Designing a minibinder against a PH domain-containing protein

The target is a PH domain-containing protein from Geminigeraceae, or possibly one domain of it: MQLFGSGGESRELLKRHHNDAGPALTLTQVGLGQSRGYLLVREMPDGSGMRRWCVLKEDRLWLFESPDSPKPGQSIHLEEAVVSDGARWRNTEQSNSFQVRTASGRHYIMQAKSSGDANMWIRAMRQHTAKETPNQIMDKAERAIQKAELANALRLSQHASRVRRKDAIKAERPDVKATTDE

The starting minibinder is: MSRYSEQRRKAEKALLLGEFLEESNAHYDYLVENGELDEESDEAVEAFYDEMFAEAKELLEDFDASN

Backbone model:
Amino acid sequence: MQLFGSGGESRELLKRHHNDAGPALTLTQVGLGQSRGYLLVREMPDGSGMRRWCVLKEDRLWLFESPDSPKPGQSIHLEEAVVSDGARWRNTEQSNSFQVRTASGRHYIMQAKSSGDANMWIRAMRQHTAKETPNQIMDKAERAIQKAELANALRLSQHASRVRRKDAIKAERPDVKATTDE
Amino acid sequence: MSRYSEQRRKAEKALLLGEFLEESNAHYDYLVENGELDEESDEAVEAFYDEMFAEAKELLEDFDASN
Repeated sequence: MQLFGSGGESRELLKRHHNDAGPALTLTQVGLGQSRGYLLVREMPDGSGMRRWCVLKEDRLWLFESPDSPKPGQSIHLEEAVVSDGARWRNTEQSNSFQVRTASGRHYIMQAKSSGDANMWIRAMRQHTAKETPNQIMDKAERAIQKAELANALRLSQHASRVRRKDAIKAERPDVKATTDE
Repeated sequence: MSRYSEQRRKAEKALLLGEFLEESNAHYDYLVENGELDEESDEAVEAFYDEMFAEAKELLEDFDASN
């Protein structure tokens, strides 16, 4: 008798839970994303370093074999992840490296081709790890609403101007047609 | 629900509405550009906004029910 979950909240929770495990998607399905490039990716503790074509999109980093791979790629969920500059592996500091520790407890060491690229990746990925505070979300909401209200006010002003012009035109045409036709 | 959680849900609801309104404004402009909405017709413009407000109400009701 008791219905399981309402539609809206349950749908959003299922989407979040479903995406936490991550479906495999192709490059075509992911698209260009915000950042793209090769990284050497090692999942700790036992993974081999694998060169991956990485695409950063929204709250996930997608991993492919190459920029033209037809195979679906796996993803790393970045929400609440910690991205740290530098990494040691087998007691040796790795060049151009950084680490990603996911909220689910997975741990990756990544290496870029240069320190500049590594820094770019760190900065880009960190933009997708923070969970926004209620105040930050409200600020975004208020800006969106204000922008929409301004657009609506402009349309209403333009509509009023069109009505005034039509009224002026009608006032210049006396009702001669109605008199002659009747 | 905690005070922080209530604050967060209120903010998320406001953001949902704001993003919907921005999408609706873009949709209005698209319809006008394609000749699918006559801006000189009071009935057409009123119908667009009536539908937009109905959709906004349903969206926010679904959000509230998701608690």

All structures and binding changes here are computed predictions, not laboratory measurements.

1. Binder R8, in helix 1, touches target K131 and P134 and hydrogen-bonds to the E132 backbone, while binder L21 rests on target A148. Should we expect R8L+L21K to change binding? Yes, predicted binding becomes far worse. No reliable pose emerges, so either the lost hydrogen bond or a charge replacing a nonpolar contact could be responsible.

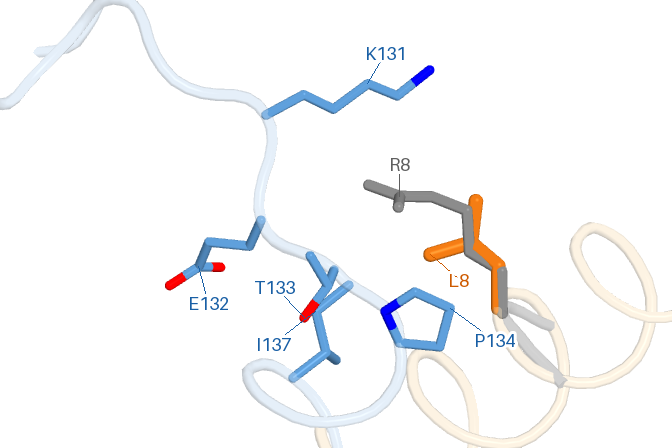
R8L near target K131, E132 and P134, with the old side chain gray, the new one orange and target residues blue. These views use one predicted model apiece and draw its polar contacts as dashes; the discussion ignores those that don't recur across predictions.

2. In helix 1, binder A14 meets target M138, and binder G18 grazes target A144 and I145. Is A14V+G18H a stronger binder than the best design so far, or a weaker one? Weaker, by prediction, with no dependable placement. One or both larger side chains may crowd the target helix.

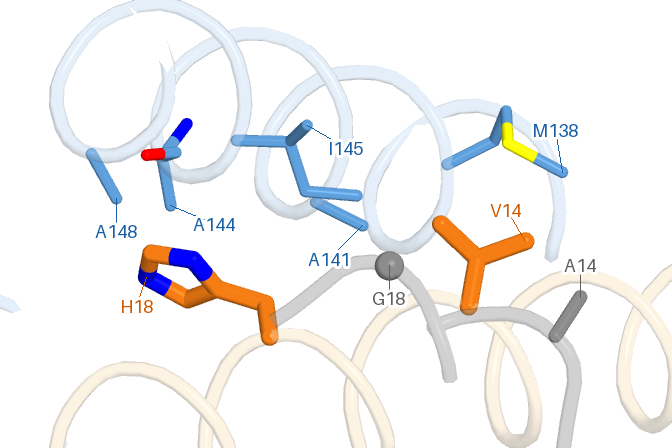
A14V+G18H beside target M138, A144 and I145.

3. Binder A11 nestles against target P134, I137 and M138, while A65, in binder helix 2, makes no lasting contact. Does A11L+A65E favor binding or disfavor it? It strongly disfavors predicted binding, and the pose becomes uncertain. Leucine may overfill the alanine's space, though A65E could contribute.

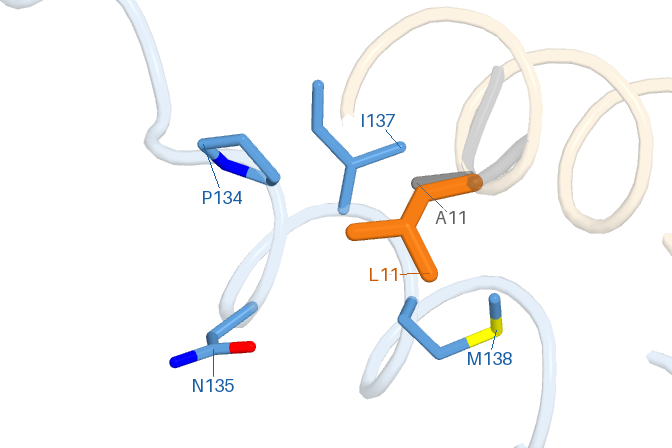
A11L beside target P134, I137 and M138.

4. Binder loop residue Y4 lies against target P134, as does binder R8. What does Y4F+R8L do to the interaction? It loosens the modelled interaction, leaving no trustworthy pose. R8L has now featured in two setbacks, suggesting that arginine's backbone hydrogen bond is useful, although neither trial isolates it.

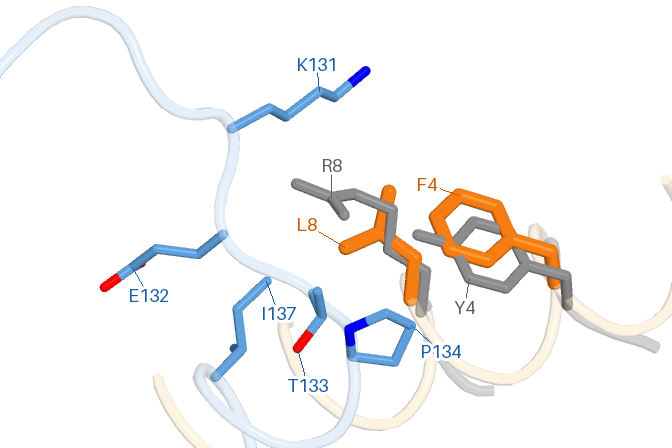
Y4F+R8L near target K131, E132 and P134.

5. Binder E12, in helix 1, only brushes target I137. Will E12Y leave binding intact or change it? Predicted binding changes for the better, and the mutation is kept. Tyrosine packs on target I137 and hydrogen-bonds to target E79, probably suiting a spot that offers both nonpolar surface and an acid. The binder also shifts, gaining contact with target F4, H17 and P23 while its L21 leaves target A148.

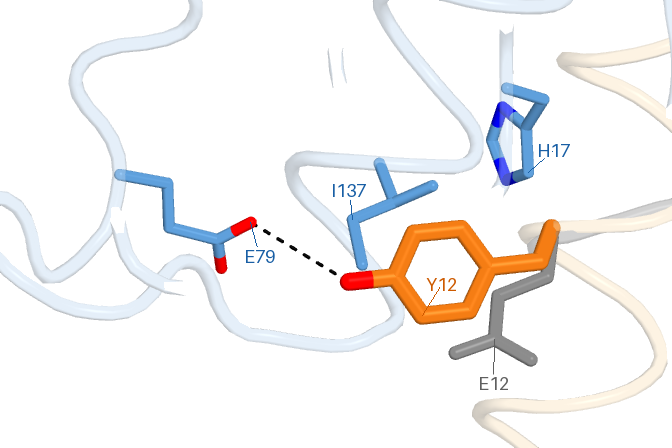
E12Y with target H17, E79 and I137.

6. Binder L16, in helix 1, now leans on target L13 and H17. Does L16I make a stronger binder or a weaker one? A far weaker one is predicted, without a settled pose. Isoleucine is just as large but branches nearer the backbone, which may spoil the fit or the helix.

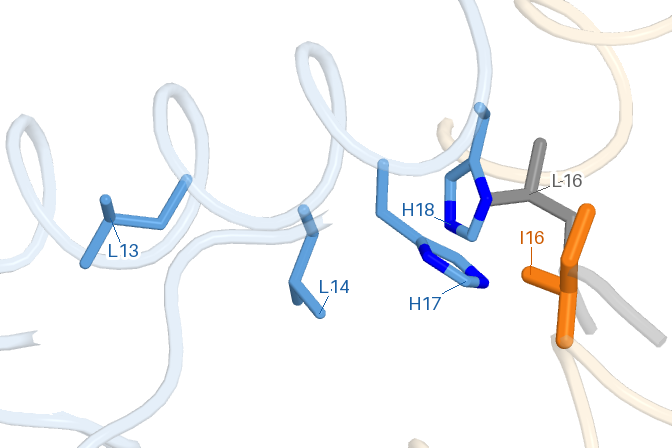
L16I beside target L13 and H17.

7. Binder N25, in helix 1, hydrogen-bonds to target R155 and the A148 backbone. Is N25I favorable for binding? It is highly unfavorable in the prediction, and no convincing pose remains. Isoleucine cannot form side-chain hydrogen bonds, so a polar anchor is probably lost.

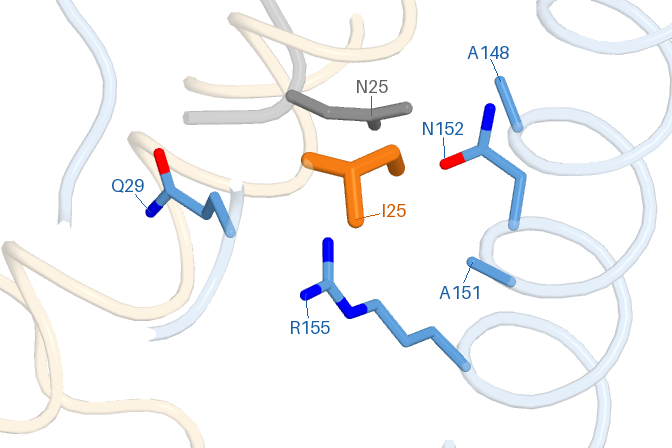
N25I near target A148 and R155.

8. Binder A11 still sits against target P134, I137 and M138, and A47, in binder helix 2, skims target L3. How does A11K+A47N affect the interaction? The computed interaction loosens greatly, and the binder's placement is unclear. Both leucine and lysine at position 11 have accompanied large losses, hinting at limited room, but each came with a second mutation.

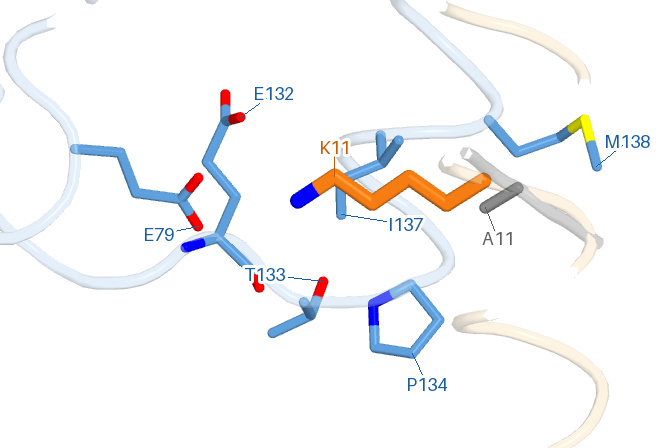
A11K among target P134, I137 and M138.

9. In helix 2, binder A54 has no regular partner, while binder E55 touches target F4 and hydrogen-bonds to S10. Should we expect A54E+E55I to alter binding? Yes, predicted binding improves, and both mutations carry forward. In a shifted pose, I55 packs on target R11 and K15, plausibly along their nonpolar stems, while E54 hardly reaches R11. Binder F20 and E23 also engage target H18, and binder L16 leaves target H17. Neither mutation can take sole credit.

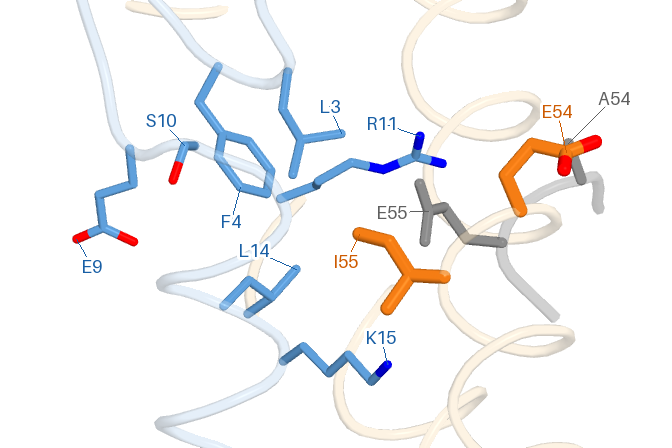
A54E+E55I near target F4, S10, R11 and K15.

10. In helix 1, binder E23 hydrogen-bonds to target H18 and the A24 backbone and touches P23, while binder Y30 lies on target K71 and P72. Is E23L+Y30D stronger or weaker than the best design so far? Much weaker, as modelled, with no reliable pose. Losing either the hydrogen bonds or the aromatic packing could explain it.

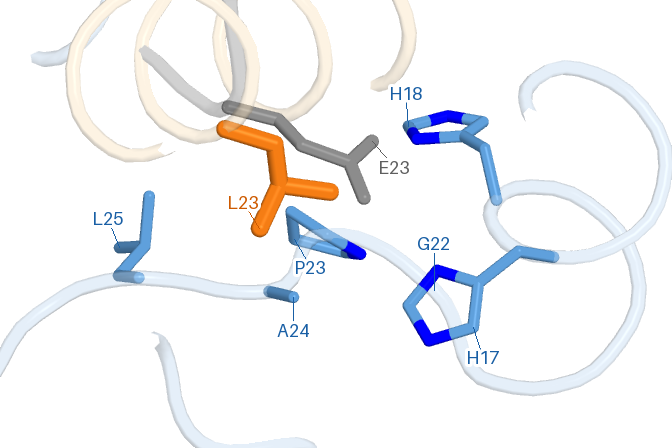
E23L near target H18, P23 and A24.

11. Binder E23 bridges target H18 and the loop at P23 and A24. Does E23D help binding or hinder it? It greatly hinders predicted binding. Aspartate keeps the loop contacts but loses target H18, and binder A26 comes away from target L25 and P72. With the charge unchanged, glutamate's extra reach seems to matter.

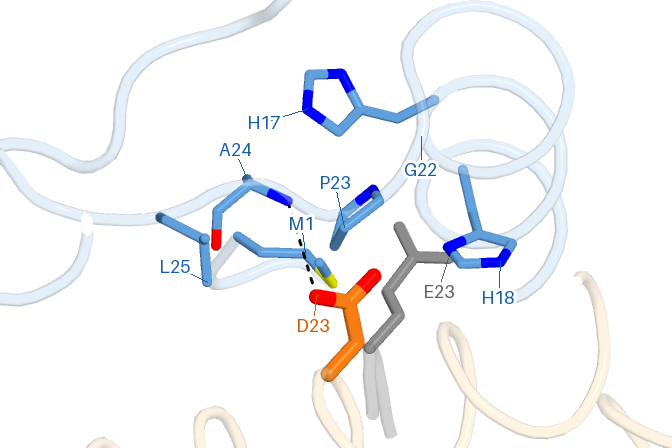
E23D with target H18, P23 and A24.

12. Binder H27, in helix 1, lightly touches target F4 and L14, and Y49, in helix 2, hydrogen-bonds to target R155. What does H27Q+Y49F do to the interaction? It tightens the predicted interaction, and both mutations stay. Q27 packs on target L3 and F49 on R155, although binder N25 and D29 lose their polar links to that arginine. Packing may compensate, but the contacts do not clearly explain the gain.

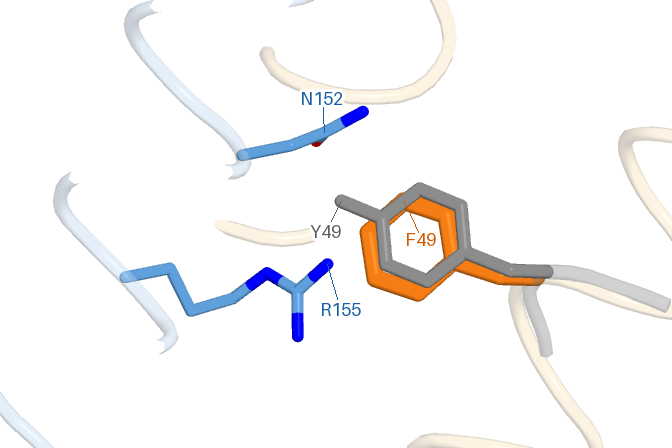
Y49F beside target N152 and R155.

13. Binder L15, in helix 1, covers target I137, K140 and A141. Should binding survive L15S unchanged? No, it is predicted to worsen sharply, and the pose is unresolved. Small, polar serine probably leaves this largely nonpolar patch uncovered.

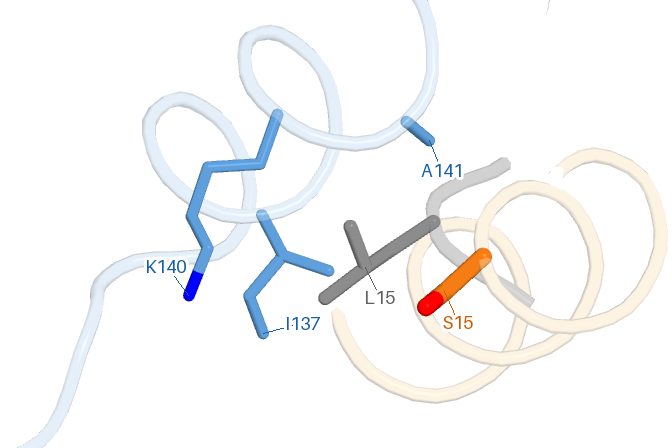
L15S facing target I137, K140 and A141.

14. In helix 1, binder Y28 rests on target R155 and binder L31 grazes target F4. Which describes Y28E+L31H, stronger or weaker? Far weaker, according to the prediction. E28 gains a salt bridge with target R155 and H31 meets target L3, but binder E39 and E40 lose their salt bridges to target R162, and binder E58 approaches the like-charged target E12. These costs may outweigh the new charge pair.

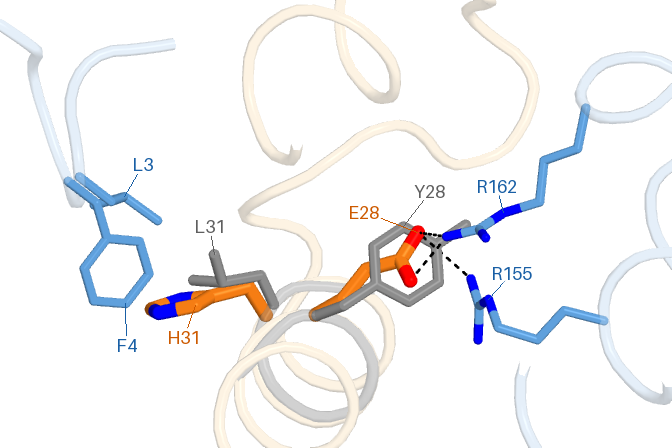
Y28E+L31H with target L3, F4, R155 and R162.

15. Binder A26, in helix 1, tucks against target L25 and P72. Does A26N favor binding? It heavily disfavors computed binding. Asparagine hydrogen-bonds to target Q29 but gives up the alanine's packing, and binder Y30 loses target P70, K71 and P72. The larger side chain probably pushes this stretch away from the loop.

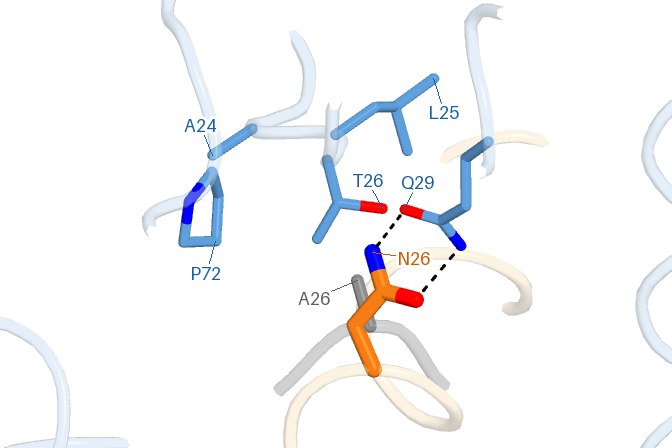
A26N near target L25, Q29 and P72.

16. Binder loop residue S5 has no consistent contact, whereas binder Y30 spans target P70, K71 and P72. What happens to the interaction with S5N+Y30Q? It loosens markedly in the prediction. Neither new residue holds the target, the pose shifts, and binder E19 loses its salt bridge to target R60. The missing ring is the likelier cause, though it was never replaced alone.

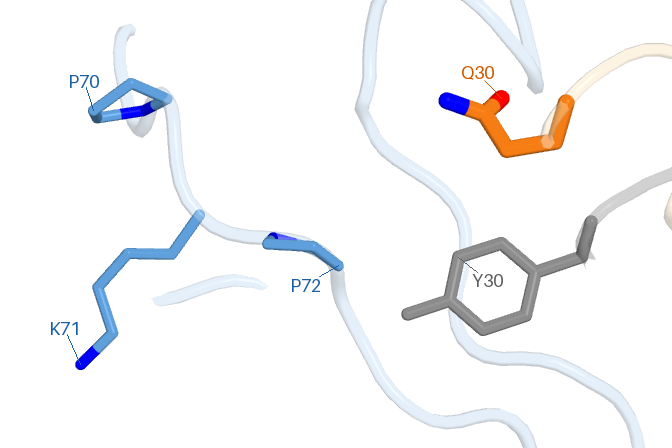
Y30Q beside target P70, K71 and P72.

The best design overall comes from trial 12, carries E12Y+H27Q+Y49F+A54E+E55I, and is predicted to bind far better than the start: MSRYSEQRRKAYKALLLGEFLEESNAQYDYLVENGELDEESDEAVEAFFDEMFEIAKELLEDFDASN

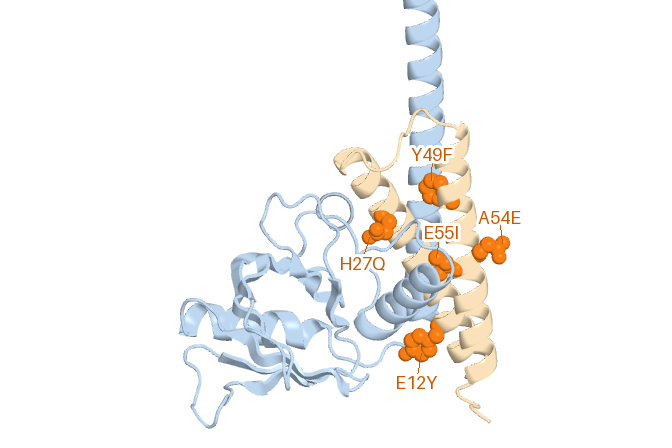
The final complex, with the target pale blue, the binder pale orange and side chains changed from the start as orange spheres.

What does this target want? Along binder helix 1, the predictions favor leucine at 15 against target I137 and A141, tyrosine at 12 between target I137 and E79, and leucine over isoleucine at 16. They also favor a full-length glutamate at 23 reaching target H18, asparagine at 25 bonding to the target A148 backbone, and small alanine at 26 against target L25 and P72.

Paired mutations give more tentative support to binder R8, small residues at 11, 14 and 18, a ring at 30 over target P70 to P72, and rings at 28 and 49 on target R155. Binder I55 packs on target R11 and K15, with acidic neighbors at 51, 58 and 62 pairing with those charges, while binder E39 and E40 meet target R162.

The predictions argue against enlarging snug residues, shortening side chains that bridge or cover the target, and trading established packing for a lone hydrogen bond or salt bridge.